The surface covered in this run lies on a PadR N-terminal domain-containing transcription regulator from Bacilli. It spans helices, strands and loops, and mixes exposed tyrosines and a leucine with charged side chains. The binder is a nanobody, whose binding loops are called CDR1, CDR2 and CDR3. Every structure and every effect on binding described here comes from computational prediction, not laboratory measurement.

Target sequence: MGKTNQFKKGVLELCVLYLLQNRDRYGYELTQKVDKYISLTEGALYPILRRLVKEGYCETYLKESSNGPARKYYKITSEGREYLTDLESEWTIFVKNVSLIKMEEDNEED

Starting nanobody: EVQLVESGGGVVQPGGSLRLSCVASRIDISDDMMAWYRQTPGNQRDWLATISDEDITFYADSVKGRFTVSRDNAKNTVYLQMNSLRPEDTALYYCRDDDLGYWGQGTLVTVSS

Backbone model:
Amino acid sequence: MGKTNQFKKGVLELCVLYLLQNRDRYGYELTQKVDKYISLTEGALYPILRRLVKEGYCETYLKESSNGPARKYYKITSEGREYLTDLESEWTIFVKNVSLIKMEEDNEED
Amino acid sequence: EVQLVESGGGVVQPGGSLRLSCVASRIDISDDMMAWYRQTPGNQRDWLATISDEDITFYADSVKGRFTVSRDNAKNTVYLQMNSLRPEDTALYYCRDDDLGYWGQGTLVTVSS
Repeated sequence: MGKTNQFKKGVLELCVLYLLQNRDRYGYELTQKVDKYISLTEGALYPILRRLVKEGYCETYLKESSNGPARKYYKITSEGREYLTDLESEWTIFVKNVSLIKMEEDNEED
Repeated sequence: EVQLVESGGGVVQPGGSLRLSCVASRIDISDDMMAWYRQTPGNQRDWLATISDEDITFYADSVKGRFTVSRDNAKNTVYLQMNSLRPEDTALYYCRDDDLGYWGQGTLVTVSS
């Protein structure tokens, strides 16, 4: 996983914002949901979450549970929703361009 | 690798007090939700207390008024002050970083005469 960490870092903001667009979530919940599909190293989302809050794309609040620990929840802001739209567009273009590079190699073999 | 190490457990008489410590290494817990849990044999771990990164505290009803959670960020340490201990407080006590999901190894508290 060491050699894929830089690749994953670029998409982790997108993944987090996707998970927050329709509901607020706490940090460990976000980690578990991303890790289900993309293997994460220890604490990999923490720097992402801190940056999203610092930049104003998310905000936090504490929520008590009636039968469990209080948790720090993340909530996407209106600025965060705009950023999500930009990130998704950039990701779509990136994936398309990688596919075009692959087609360049396939065409040369033909 | 990340470690949370609890200490301060022991044997104490009913009505007595103990102070547990949880020292973290290889992470900085200053910005994390930190919590204490306990477990008796054959049961799931029960949540006891939580302290936020801004020192806001929350307690389970079973320990409210008797237990106090605190932190010392300079020592990367969380504490649980346990007063007015009862035999039903006998358990293995765990600290957890609730933001990252790391558990400590546990420290045993026994309350008996």

Residues are numbered sequentially along each chain, not by an antibody scheme. Mutations are always in the binder, and each round is compared with the running best, initially the starting nanobody.

## Round 1

What happens with D32F+Y102H, in CDR1 and CDR3? The pair is predicted to improve binding and becomes the running best. F32 stays against target Y46 without the aspartate's hydrogen bond, while H102 keeps a hydrogen bond to target E42. Binder V2 now meets E42, and D31 and D99 release target K72. These exchanges do not reveal which mutation helps.

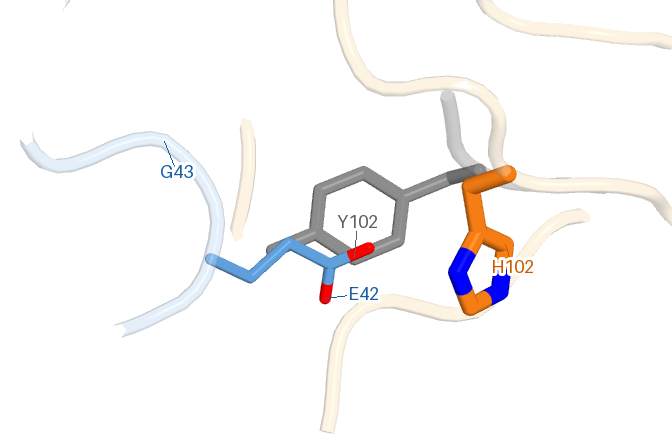
Y102H beside target E42 and G43, with the old side chain gray, the new one orange and target residues blue. In every panel, a dashed line is a polar contact in that particular model; only those that persist from model to model count as bonds in the text.

## Round 2

How does M33D+L100M fare? It underperforms badly in silico, with no reliable placement on the target. Binder M33 had nestled among target L62, A70, R71 and K72, and L100 against Y46. A short, charged aspartate probably cannot replace methionine's long nonpolar surface, though L100M may contribute.

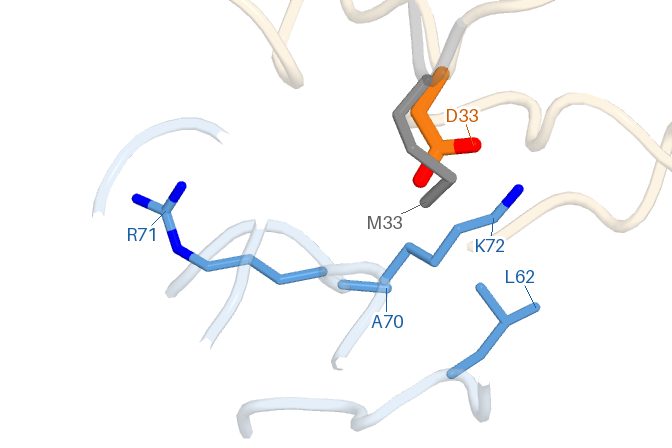
M33D laid onto the earlier pose, with target L62, A70, R71 and K72.

## Round 3

What follows from F58G+D99T? Predicted binding is far weaker, and the docking becomes uncertain. Glycine removes the ring that covered target L62, E64 and A70. Threonine replaces an aspartate that rested on target Y46 and hydrogen-bonded to it through the backbone. Either change could be costly.

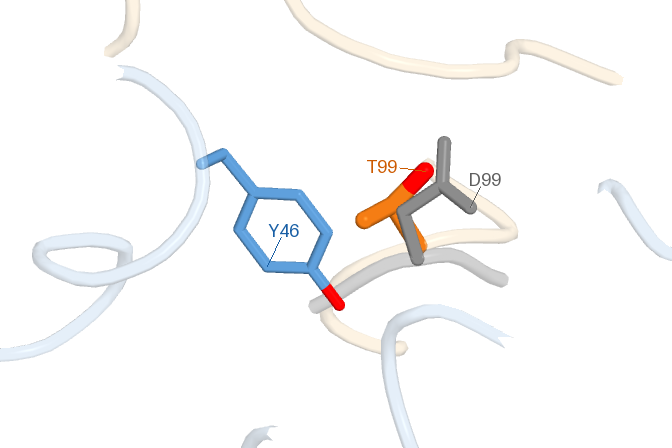
D99T near target Y46.

## Round 4

Where does F58W+H102Q lead? It is predicted to impair binding severely. Yet W58 still covers target L62, E64 and A70, and Q102 still hydrogen-bonds to target E42. The contacts leave this loss unexplained.

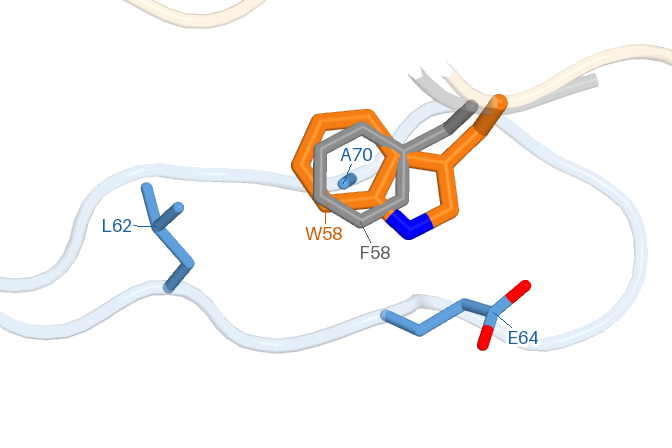
F58W with target L62, E64 and A70.

## Round 5

What does D98K+G101V do in CDR3? The variant underperforms greatly in silico and finds no dependable pose. Binder D98 only grazed target Y28, P69 and R71, and G101 grazed Y28. A positive lysine near R71 may be unwelcome, or a branched valine may distort the loop.

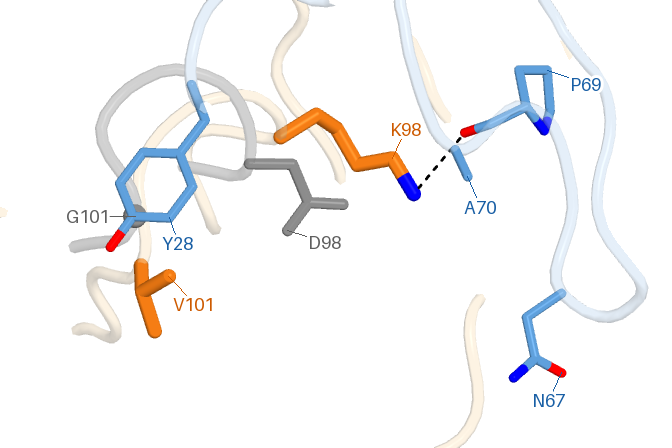
D98K+G101V near target Y28, N67, P69 and A70.

## Round 6

How does L100F+H102Y compare? It is predicted to bind much more weakly. F100 keeps leucine's contact with target Y46 and adds G43, but Y102 lies against target E42 without histidine's hydrogen bond, and binder D99 loses its hold on Y46. Those losses may outweigh the broader reach of the ring.

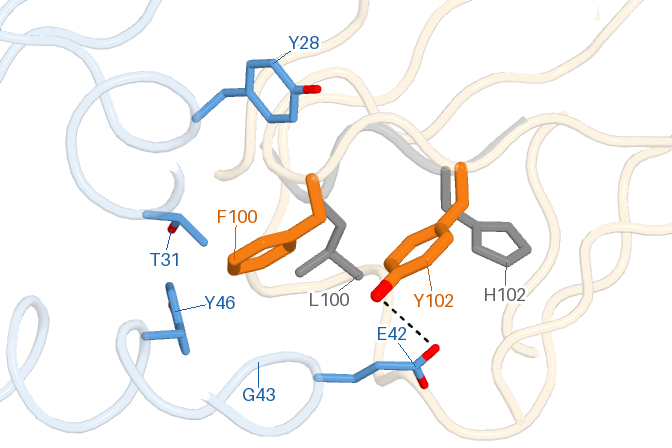
L100F+H102Y with target Y28, T31, E42, G43 and Y46.

## Round 7

What comes of S52T+D98Q+D99T? Computed binding drops sharply, leaving no trustworthy pose. Binder S52 had touched target L62, D98 sat at the interface's edge, and D99 held target Y46. Both CDR3 aspartates lose their charge near a basic stretch of the target, a plausible but unisolated cause.

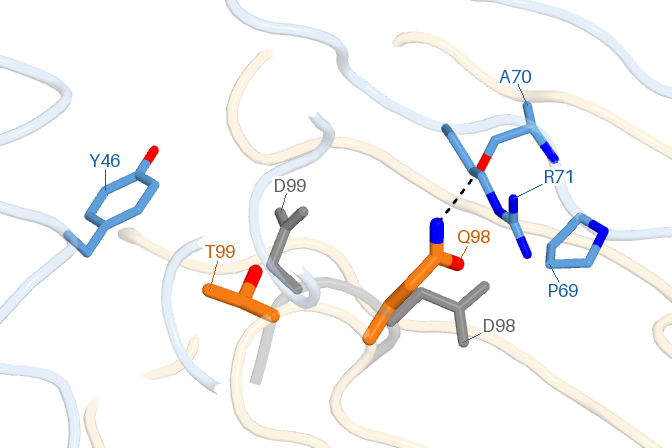
D98Q+D99T near target Y46, P69, A70 and R71.

## Round 8

What is the effect of I56M+L100P+G101S? The trio is predicted to impair binding heavily, and its placement is unresolved. Binder I56 had leaned on target L62, L100 on Y46, and G101 lightly on Y28. Adding a rigid proline while removing a flexible glycine could reshape CDR3.

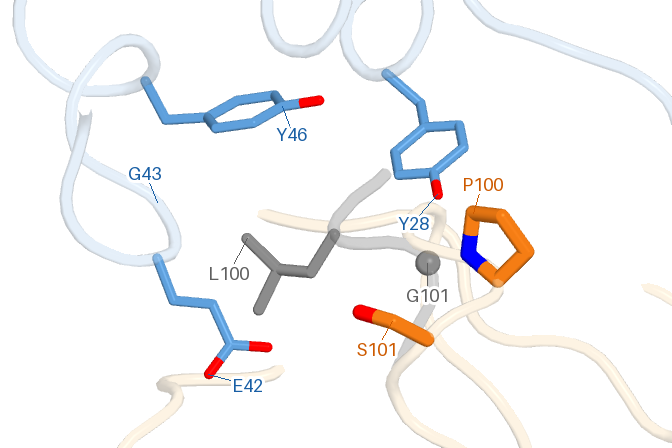
L100P+G101S laid onto the earlier pose, with target Y28, E42, G43 and Y46.

## Round 9

How does CDR2 respond to D53L+I56Y? The design underperforms by a wide margin in silico, without a convincing pose. Leucine cannot form the salt bridge D53 made with target K72, and tyrosine puts a bulky ring where I56 met target L62. Their separate costs are unknown.

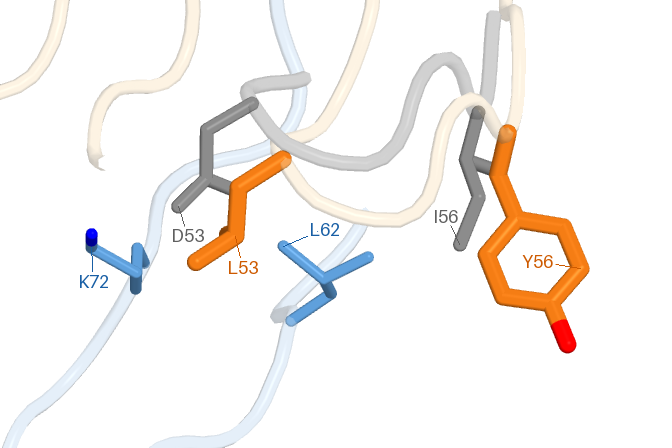
D53L+I56Y with target L62 and K72.

## Round 10

What about I56L+F58L, also in CDR2? This variant is predicted to bind far more weakly. L56 only brushes target L62, and L58 keeps L62 but gives up E64 and A70. Binder M33 slips off L62 and A70, and V2 off target E42. New contacts, including binder S30 with target R50 and Y37 with target P69, evidently do not compensate. Shape seems to matter here as well as hydrophobicity.

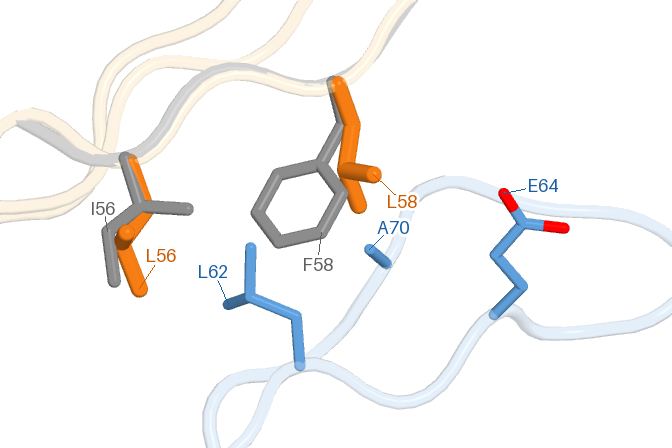
I56L+F58L with target L62, E64 and A70, the old binder laid onto the new pose.

## Round 11

What does T50S+D99G bring? A large fall in predicted binding. Binder S50 skims target P69 and A70 just as threonine did. G99 keeps the backbone hydrogen bond to target Y46 but has no side chain to rest against it. Lost packing, lost charge or a looser loop could be responsible.

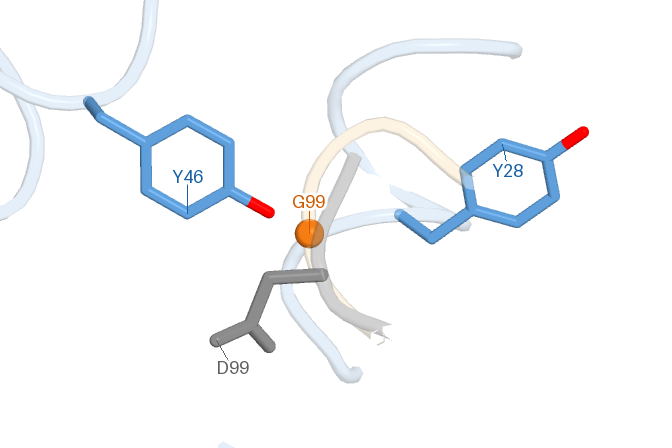
D99G near target Y28 and Y46.

## Round 12

How does D99I+G101R perform? It underperforms severely in silico. I99 touches target G27, Y46 and L49, R101 lies along target Y28, and binder V2, I27 and D31 gain contacts too. However, the backbone hydrogen bond from position 99 disappears, and CDR3 grows more positive near target R71, which may outweigh the added packing.

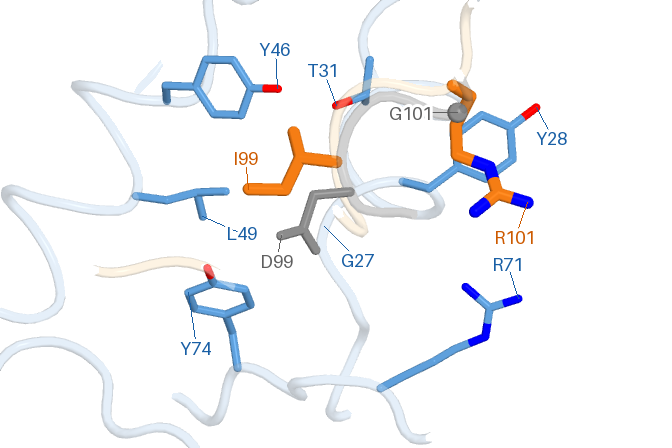
D99I+G101R with target G27, Y28, T31, Y46, L49, R71 and Y74.

## Round 13

What changes with F32Y+L100I? Predicted binding stays about level, and the running best stands. Y32 rests on target Y46 as phenylalanine did, while I100 shifts from Y46 to target E42 and G43. Both swaps are conservative and appear tolerated together.

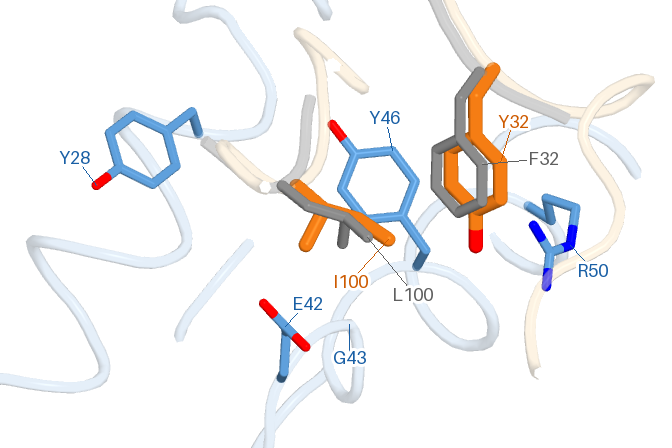
F32Y+L100I with target Y28, E42, G43, Y46 and R50.

## Round 14

What results from D31T+G101E? The pair outperforms in silico and becomes the running best. Binder T31 trades aspartate's salt bridge with target R50 for a hydrogen bond and close packing. Where glycine scarcely reached target Y28, E101 lies against it and forms a salt bridge with target R71. An acid plausibly suits this spot, though the two mutations share the credit.

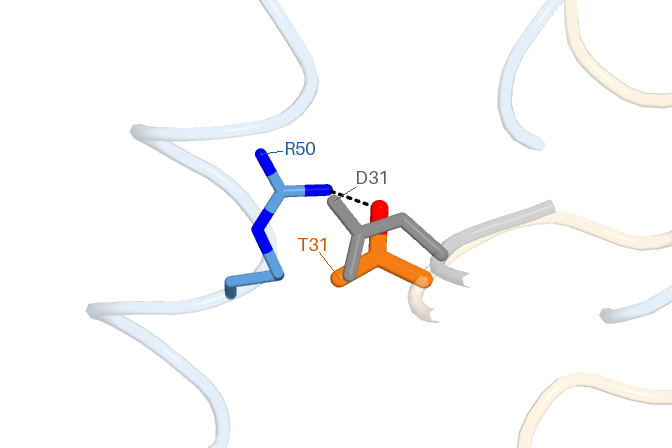
D31T beside target R50.

## Round 15

What happens under F32D+E101G+H102Y? Binding is predicted to be much weaker. D32 regains its hydrogen bond to target Y46, but G101 surrenders the Y28 packing and R71 salt bridge, and Y102 loses the hydrogen bond to target E42. Binder T31 swaps its hydrogen bond to target R50 for a backbone bond to Y46, while D99 loses its own. The CDR3 losses offer a likely explanation.

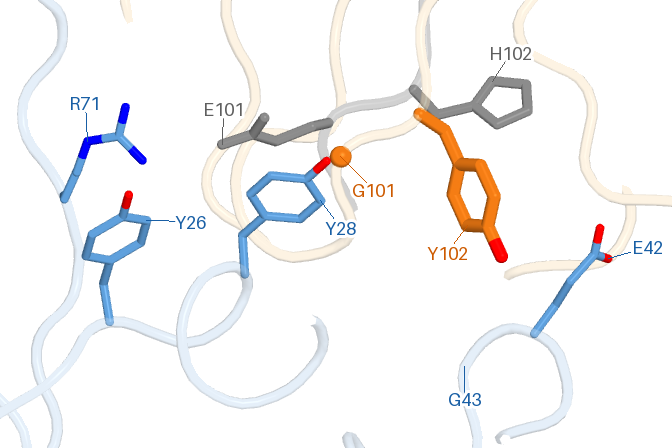
E101G+H102Y with target Y26, Y28, E42, G43 and R71.

## Round 16

How does F32Q+S52G+L100I turn out? It underperforms in silico. Q32 makes only glancing contact with target Y46 and R50, and G52 loses serine's faint touch on target L62. I100 keeps Y46 and adds target E42. Since L100I was tolerated in round 13, the thinner contacts at 32 and 52 are likelier causes.

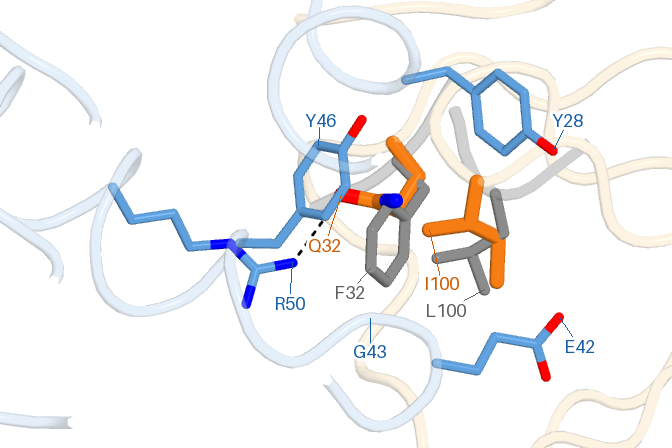
F32Q+L100I with target Y28, E42, G43, Y46 and R50.

## Round 17

What does F32D+S52A+L100Y yield? It is predicted to bind more tightly and takes over as the running best. D32 rests against target Y46, hydrogen-bonds to it and forms a salt bridge with target R50. A52 settles onto target L62, and Y100 extends leucine's reach from Y46 to E42 and G43.

Elsewhere, binder I27 meets Y46, E101 hydrogen-bonds to target T31, and D99 replaces D53 as the partner of target K72. D99's backbone bond to Y46 and V2's contact with E42 are lost. F32D also appeared in round 15, so its value cannot be read apart from its companions.

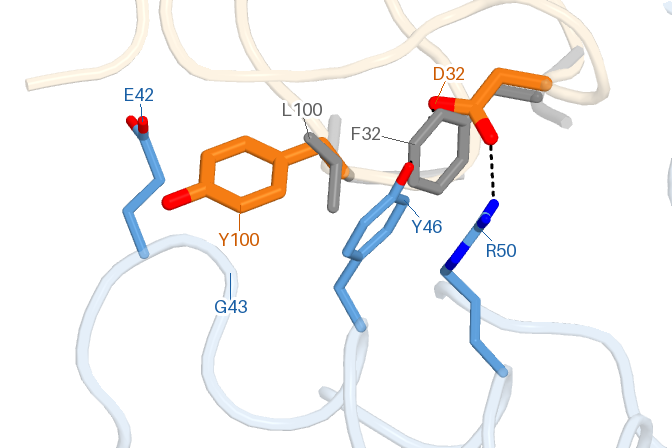
F32D+L100Y with target E42, G43, Y46 and R50, the old binder laid onto the new pose.

## Round 18

What does T50N+D55L do in CDR2? Computed binding is essentially unchanged, so the running best stays. Binder N50 presses on target P69, which threonine only skimmed, and hydrogen-bonds to the backbone of A70. Position 55 remains out of steady contact. Binder T31 gains a backbone bond to target K72, but M33 withdraws from A70, R71 and K72, perhaps cancelling the gains.

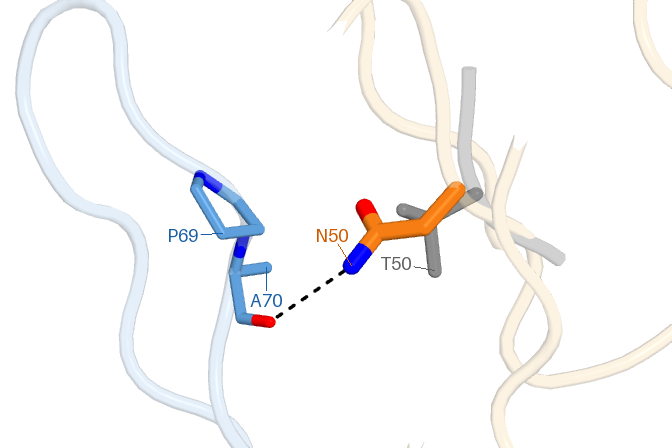
T50N with target P69 and A70.

## Round 19

How does I27A+M33I+F58L fare? It is predicted to impair binding greatly, and no credible pose emerges. Alanine shortens the side chain that reached target Y46, isoleucine puts a branched shape where methionine lay among target L62, A70, R71 and K72, and leucine removes the ring over L62, E64 and A70. Any of these could contribute.

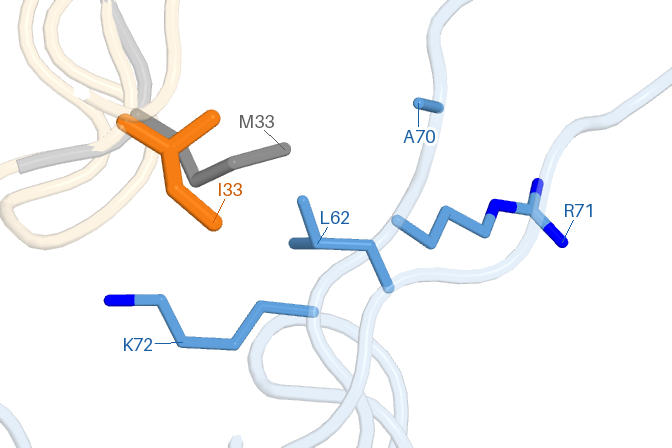
M33I laid onto the earlier pose, with target L62, A70, R71 and K72.

## What the target wants

The overall best is the round 17 design, predicted to bind far more tightly than the start and with a confidently modelled interface. It carries D31T+S52A+L100Y+G101E+Y102H, with position 32 back at aspartate.

Final nanobody: EVQLVESGGGVVQPGGSLRLSCVASRIDISTDMMAWYRQTPGNQRDWLATIADEDITFYADSVKGRFTVSRDNAKNTVYLQMNSLRPEDTALYYCRDDDYEHWGQGTLVTVSS

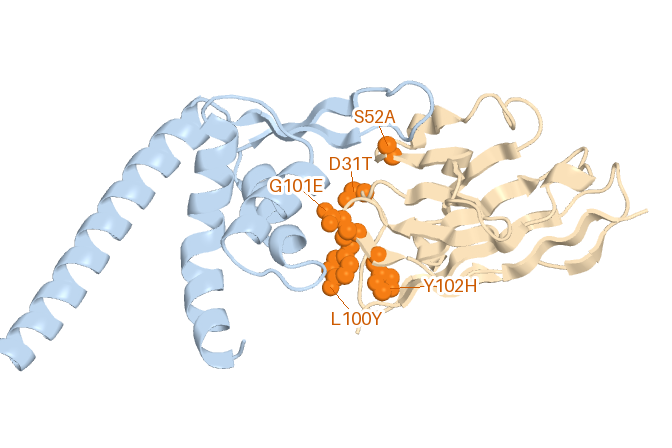
The final complex, target pale blue and binder pale orange, with side chains that differ from the start as orange spheres.

Because mutations always came in groups, preferences at single positions are inferences. Over target L62, A70 and their neighbours, the predictions favor closely fitted nonpolar side chains: binder M33, I56 and F58, with a small A52 beside them and framework W47 against target G68 and P69.

Around target Y46, they favor packing from binder I27, D32, D99 and Y100, although an aromatic ring also serves at 32. Polar partners complete the interface: binder T31 and D32 for target R50, D99 for target K72, H102 for target E42, and E101 against target Y28 and T31.

The predictions argue against replacing binder M33, I56, F58, D99 or H102, even with similar residues, and against making CDR3 more positive or inserting proline into it. Added contacts are best judged alongside the existing ones they displace.